# Designing a minibinder against SINAT6

Our target is the probable inactive E3 ubiquitin-protein ligase SINAT6, from Arabidopsis thaliana.

Here is the target sequence: MEPRINDLQVESRVHELLDFPVHTNQISSAIYECPNDHIENPKKKPYNCPHSGAKCDVTGDIQRLLLHLRNDHNVEMSDGRSFSHRYVHHDPKHLHHATWMLTLLDCCGRKFCLYFEAFHLRKTPMYMAFMQFMGDEEEAMSFSYSLQVGGNGRKLTWQGVPRSIRDSHKTVRDSQDGLIITRKLALFFSTDNNTTDKELKLKVSGRVWREQPVSI

And here is the 67-residue starting binder: GEGENVFVPLPPKKKGETVEERVDRIMKLLEKIDPRLAKQMTPKKIKKLKKELEEGREPPIKFFIRN

Every structure and every change in binding we discuss is a computational prediction, with no measurement behind it.

## Design 1: V6->D

We begin in the binder's first strand, where V6->D replaces a small hydrophobic side chain with an acid. The starting binder has no reliable placement on the target, so we cannot say what V6 touches.

Now, when it comes to V6->D, predicted binding gets worse. The placement stays uncertain, leaving no contacts to explain why. The starting sequence remains our parent, the best design so far, on which the next mutation is made.

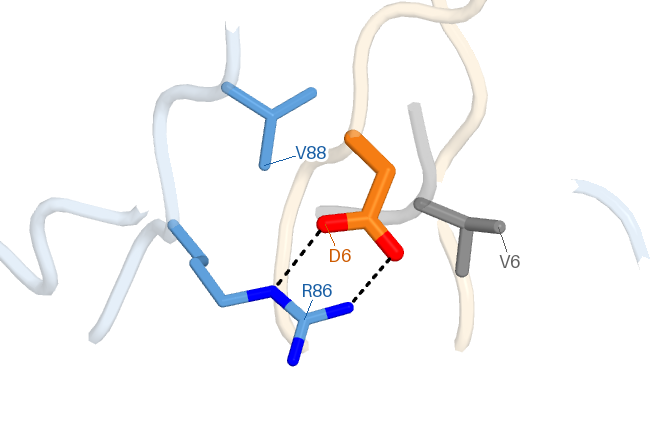
V6->D near target R86 and V88, with the old side chain in gray, the new one in orange and target residues in blue. These views use one predicted model apiece and draw its polar contacts as dashes; the text follows the consensus of the predictions, so the two can differ.

## Design 2: P60->E

P60->E exchanges a rigid proline in a binder loop for a flexible, charged glutamate. Again, the old residue's partners are unknown.

Under this mutation, predicted affinity goes up slightly. The binder now has a credible pose, with E60 resting against target M101. Perhaps glutamate's methylene groups suit the methionine, or the loop benefits from extra freedom. We carry P60->E forward.

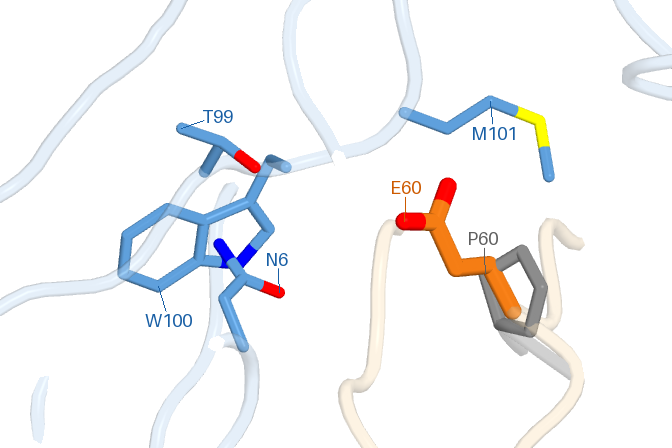
P60->E with target N6, T99, W100 and M101.

## Design 3: I33->Y

In the binder's first helix, I33 sits against target V88. I33->Y puts a large aromatic ring there.

Due to this mutation, the modelled interaction is undermined. The binder no longer settles into a clear position, which suggests that tyrosine is too bulky for the space beside target V88. We keep the parent.

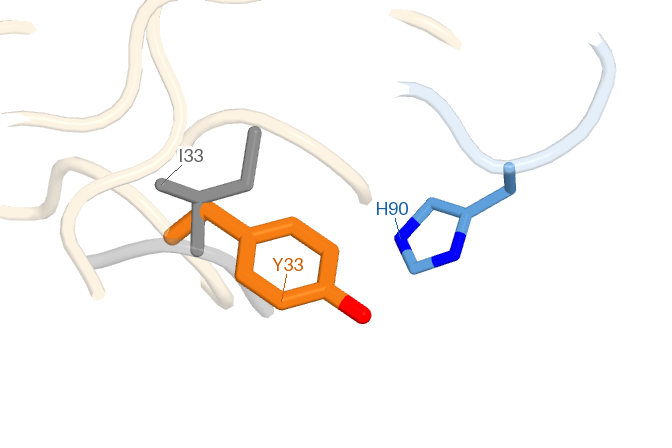
I33->Y with target H90.

## Design 4: L29->N

One turn earlier in that helix, L29 leans on H90, in a target loop. L29->N substitutes a polar amide of roughly similar shape.

With L29->N, predicted binding gets far better. N29 keeps the packing against target H90 and adds a hydrogen bond to it. The pose also shifts. Binder V6 and V8 come onto target V88, and the backbone of binder F7 hydrogen bonds to target W100. Meanwhile, binder E4 leaves target S84, and binder N5 leaves target S84 and H85.

Histidine offers both a flat face and polar nitrogens, and leucine can use only the face. The benefit probably comes from the added hydrogen bond together with the reseated strand. This becomes the parent.

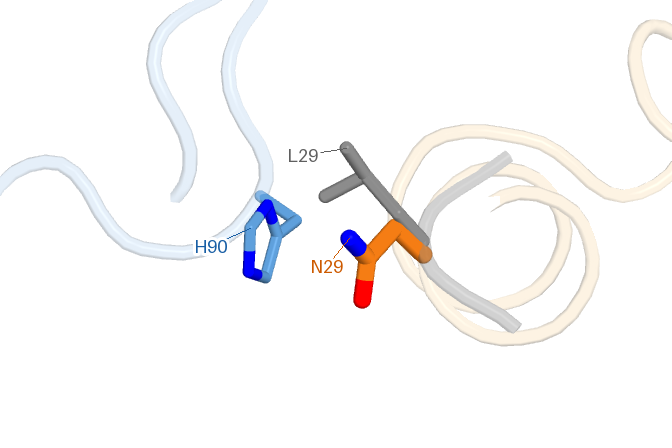
L29->N with target H90.

## Design 5: F7->L

Binder F7 lies in the first strand, touching target H85, Y87, W100 and M101. Its backbone pairs with target R86 and V88 and also bonds to W100. F7->L keeps the position hydrophobic but removes the ring.

Under F7->L, computed affinity probably goes down. The backbone bonds survive, but the side chain loses target W100, and the binder shifts, bringing its E52 and E60 to target N74. Leucine may cover this aromatic patch less fully. We stay with F7.

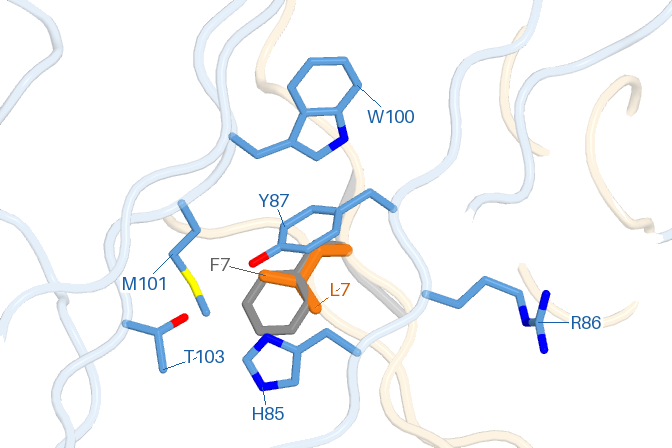
F7->L among target H85, Y87, W100 and M101.

## Design 6: K62->R

On the binder's second strand, K62 forms a salt bridge with target E76. K62->R presents the same charge on a broader, flatter group.

Due to this swap, the predicted interaction is severely undermined, and no trustworthy pose remains. Charge alone appears insufficient. Lysine's shape may matter, though we have no new contacts to confirm that. K62 stays.

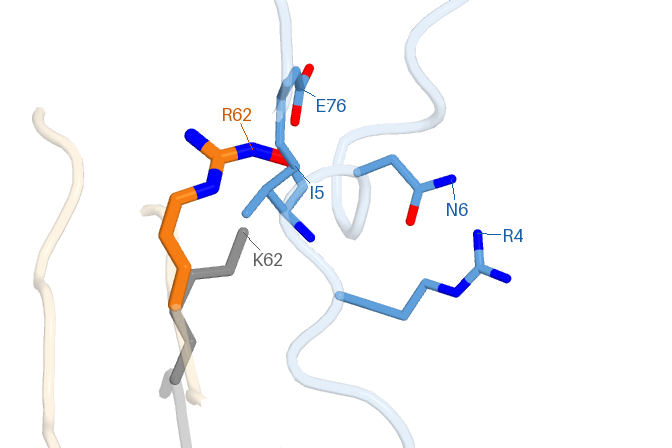
K62->R with target R4, I5, N6 and E76.

## Design 7: I33->V

Binder I33 now touches target V88, H89 and H90, and its backbone bonds to target K201. I33->V trims away one carbon.

Now, when it comes to I33->V, modelled binding gets better. V33 retains those partners and adds target E199, while binder K32 moves from E199 onto target H90. Taken with the tyrosine result, this suggests that a compact side chain lets the helix sit more snugly. We carry V33 forward alongside N29 and E60.

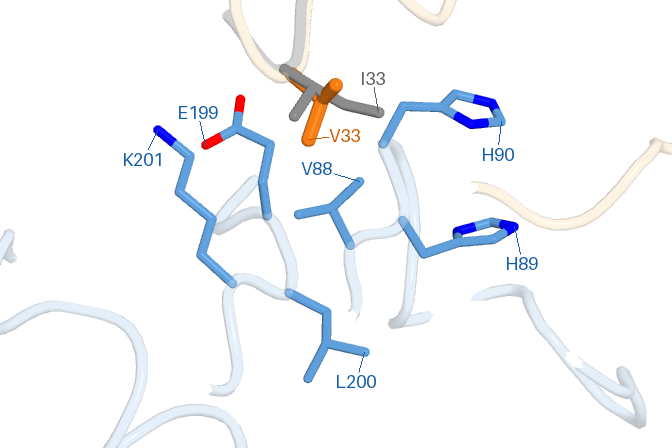
I33->V with target V88, H89, H90, E199 and K201.

## Design 8: N5->W

Back in the first strand, binder N5 makes a backbone-to-backbone hydrogen bond with target R86. N5->W installs the largest side chain available.

Under N5->W, predicted affinity holds roughly steady. W5 keeps the backbone bond and reaches target V10. As the pose adjusts, binder Q40 meets target I5 and binder K45 meets target R4 and I5, but binder F7 and K62 come off target M101. The gains and losses may simply cancel, and the parent is unchanged.

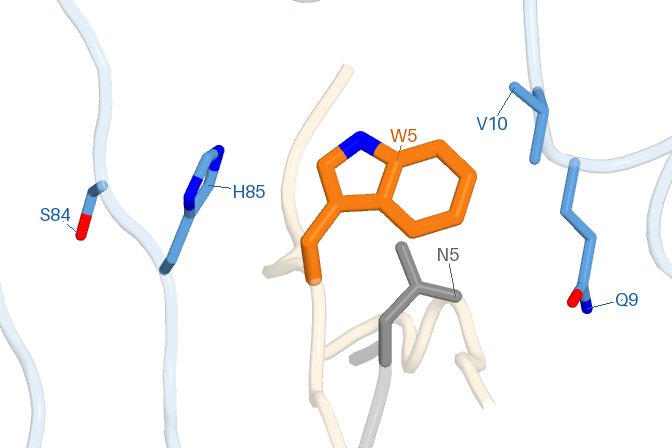
N5->W with target Q9, V10, S84 and H85.

## Design 9: N5->E

N5->E takes the same asparagine, paired through its backbone with target R86, and replaces it with a longer, negatively charged residue.

Due to N5->E, the computed interaction is badly undermined, and the binder's placement becomes uncertain. A nearby arginine evidently does not guarantee a welcome for an acid. Repulsion from the binder's own E4 is one possibility, but the contacts give no answer. We set this design aside.

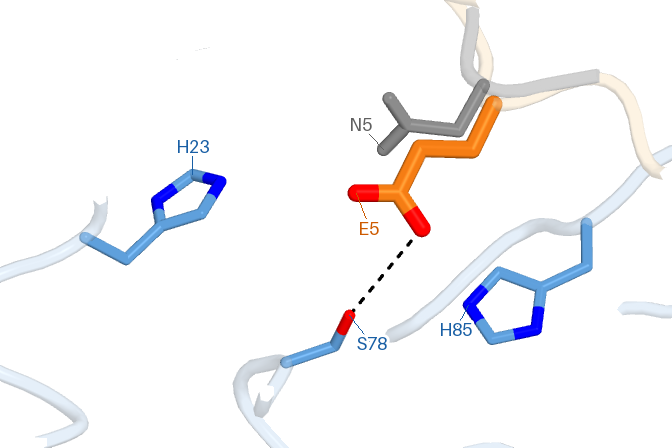
N5->E with target H23, S78 and H85.

## Design 10: N5->S

N5->S keeps this position opposite target R86 neutral and polar, but makes it smaller.

With serine here, predicted binding gets worse. The backbone bond to R86 persists, yet the pose shifts: binder V8 loses target V88, and binder V33 loses its bond to target K201. Position 5 thus seems to influence how the whole binder sits, even though it contacts the target through its backbone. We retain N5.

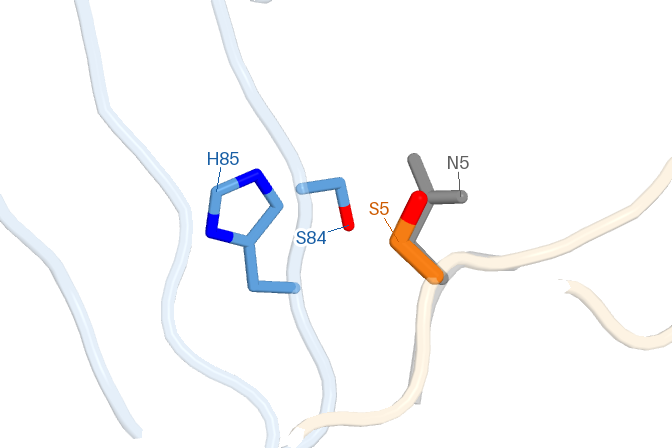
N5->S with target S84 and H85.

## Design 11: K62->I

In the present parent, binder K62 both pairs with target E76 and lies against target M101. K62->I offers a branched hydrocarbon with no charge.

Under K62->I, expected affinity goes down. The binder adopts a different pose, where I62 touches target R13 and M101 and pairs its backbone with target E11. The salt bridge is gone. Considering arginine too, the site appears to prefer a positive charge on a slender chain, so lysine stays.

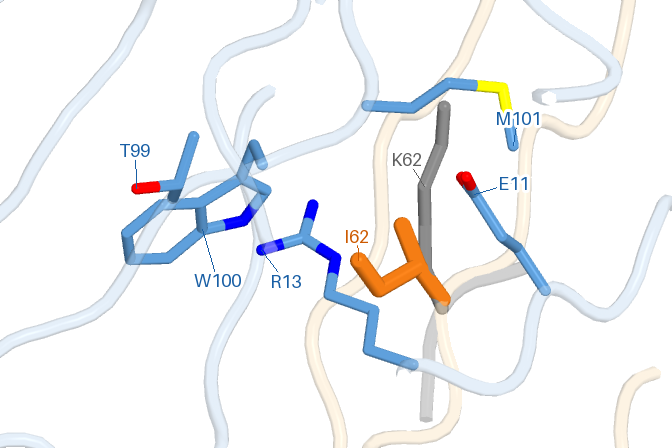
K62->I with target E11, R13 and M101.

## Design 12: F7->Q

The ring of binder F7 currently contacts target H85, Y87, M101 and T103, while its backbone bonds to target R86, V88 and W100. F7->Q makes the side chain polar.

Due to F7->Q the pose changes, yet the predicted strength of the interaction is essentially undisturbed. Q7 keeps the backbone pairing with target V88, touches target H89, A98 and W100, and hydrogen bonds to the backbone of target T99. This looks like an alternative arrangement of similar worth, so it says little about glutamine in the original site. The parent keeps F7.

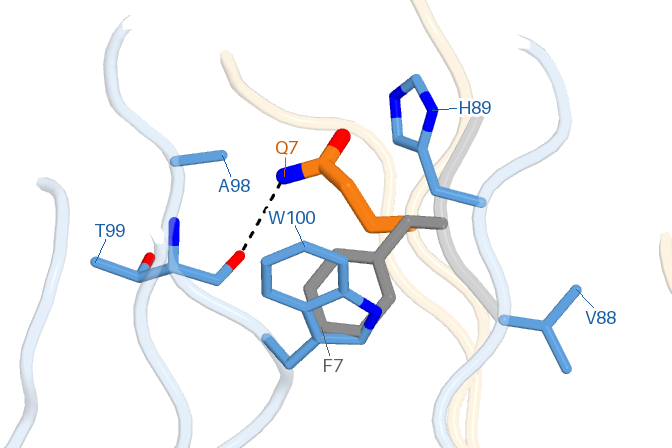
F7->Q with target V88, H89, A98, T99 and W100.

## Design 13: E52->T

E52, in the binder's third helix, has no consistent partner on the target. E52->T shortens it and removes its charge.

Now, when it comes to E52->T, predicted binding gets much worse. T52 hydrogen bonds to target S28, binder Q40 and M41 reach target T24, and binder N5 touches target H85. However, binder V33 loses target E199, and binder K62 loses target M101.

Threonine is less comfortable in helices than glutamate, and it may alter this helix or draw the binder into a poorer position. A residue can apparently matter without a steady contact of its own. We keep E52.

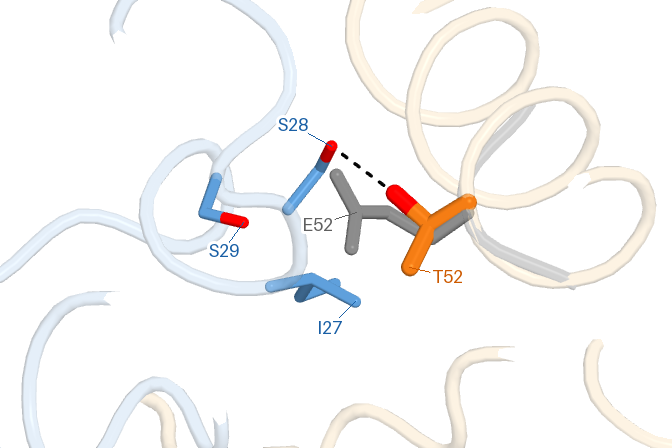
E52->T with target I27, S28 and S29.

## Design 14: E60->P

Binder E60 now hydrogen bonds to target H51 and rests on target M101. E60->P returns this loop position to its starting residue.

Under E60->P, predicted affinity goes up. The pose shifts, and P60 sits against target N74 and M101, giving up the hydrogen bond. Why would the earlier preference reverse? Plausibly, once N29 and V33 help seat the binder, a rigid, nonpolar ring fits this spot better than a mobile acid. This design becomes the parent.

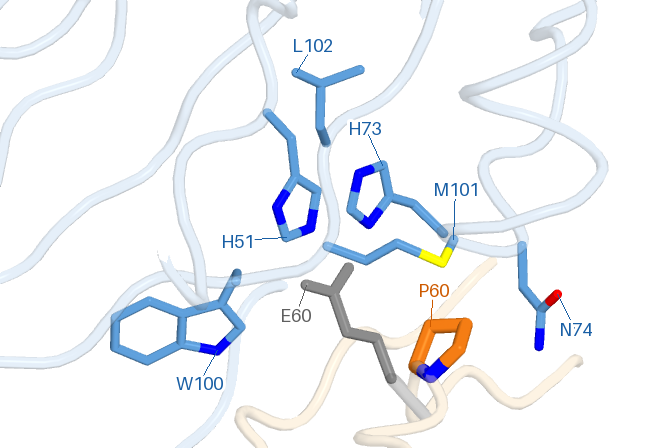
E60->P with target H51, H73, N74 and M101.

## Design 15: V6->D

In this parent, binder V6 lies against target V88. V6->D puts an aspartate into that strand position, now in a defined interface.

Due to V6->D, the modelled interaction is greatly undermined, and the binder has no dependable pose. Aspartate is a poor strand former and is costly to shield from water against a valine. Either could contribute, and the direction agrees with our first design. V6 stays.

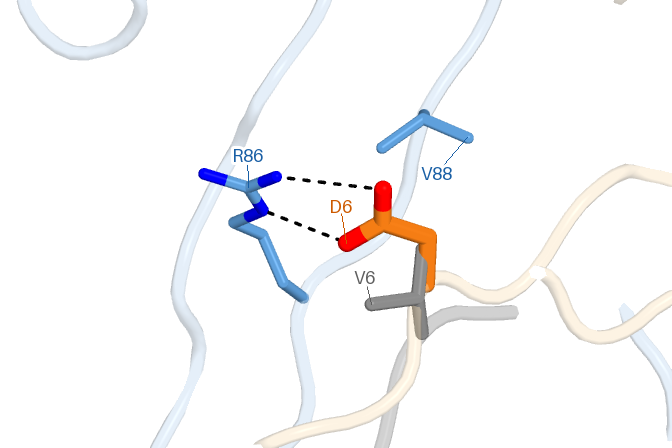
V6->D with target R86 and V88.

## Design 16: V8->S

Two residues along, on the same face of the strand, binder V8 also touches target V88. V8->S gives it a small hydroxyl side chain.

With V8->S, predicted binding gets far worse, and the binder can no longer be placed with confidence. Serine probably supplies too little hydrophobic surface and less support for the strand. We keep the parent.

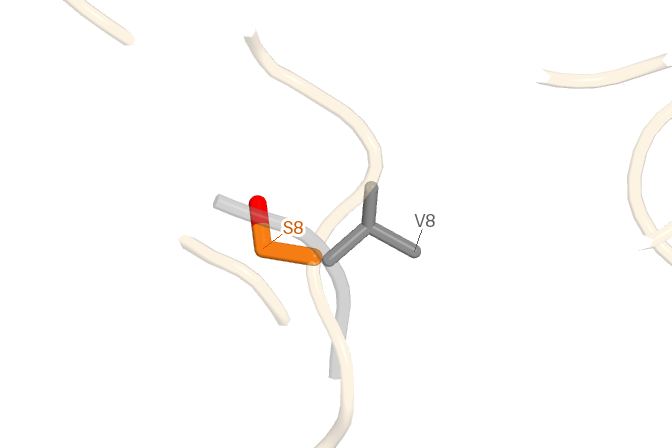
V8->S in close-up, with no target residue near enough to be drawn.

## L29->N + I33->V: what the target wants

The best binder overall is design 14. With position 60 back to proline, it differs from the start only by L29->N + I33->V, yet it is predicted to bind far better, through a well-defined interface.

Here is its sequence: GEGENVFVPLPPKKKGETVEERVDRIMKNLEKVDPRLAKQMTPKKIKKLKKELEEGREPPIKFFIRN

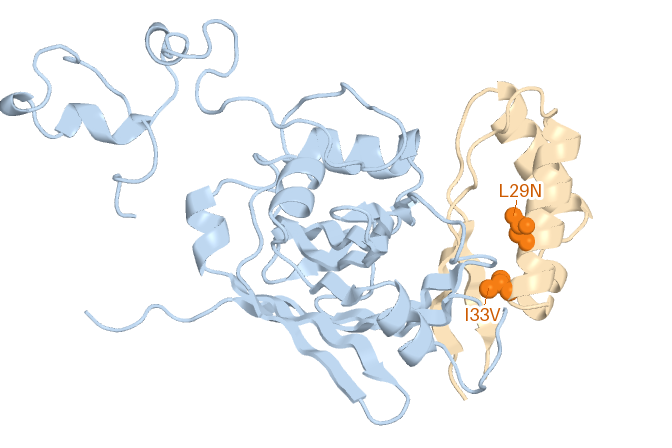
The whole complex, with the target in pale blue, the binder in pale orange and the side chains from L29->N + I33->V as orange spheres.

So what do the predictions favor? First, they favor a binder strand whose backbone, at positions 5 and 7, pairs with target R86 and V88. Valines at 6 and 8 cover target V88, and phenylalanine at 7 meets target H85, Y87 and M101, although glutamine does about as well in another pose. Position 5 accepts asparagine or tryptophan. At either end, binder E4 forms a salt bridge with target R86 and binder P9 touches target H89, A98 and W100, though neither is tested by mutation.

Second, they favor a helix against the target's H90 loop, with a hydrogen-bonding amide at 29 and a compact hydrophobic residue at 33, while binder K32 bonds to the backbone of H90. Third, with that helix in place, they favor proline at 60 against target N74 and M101, and lysine at 62 reaching target E76.

On the binder, the predictions argue against acids at 5 or 6, serine at 5 or 8, tyrosine at 33, threonine at 52, arginine or isoleucine at 62, and probably leucine at 7. New contacts elsewhere on the target bring no predicted benefit here when they come at the expense of these central ones.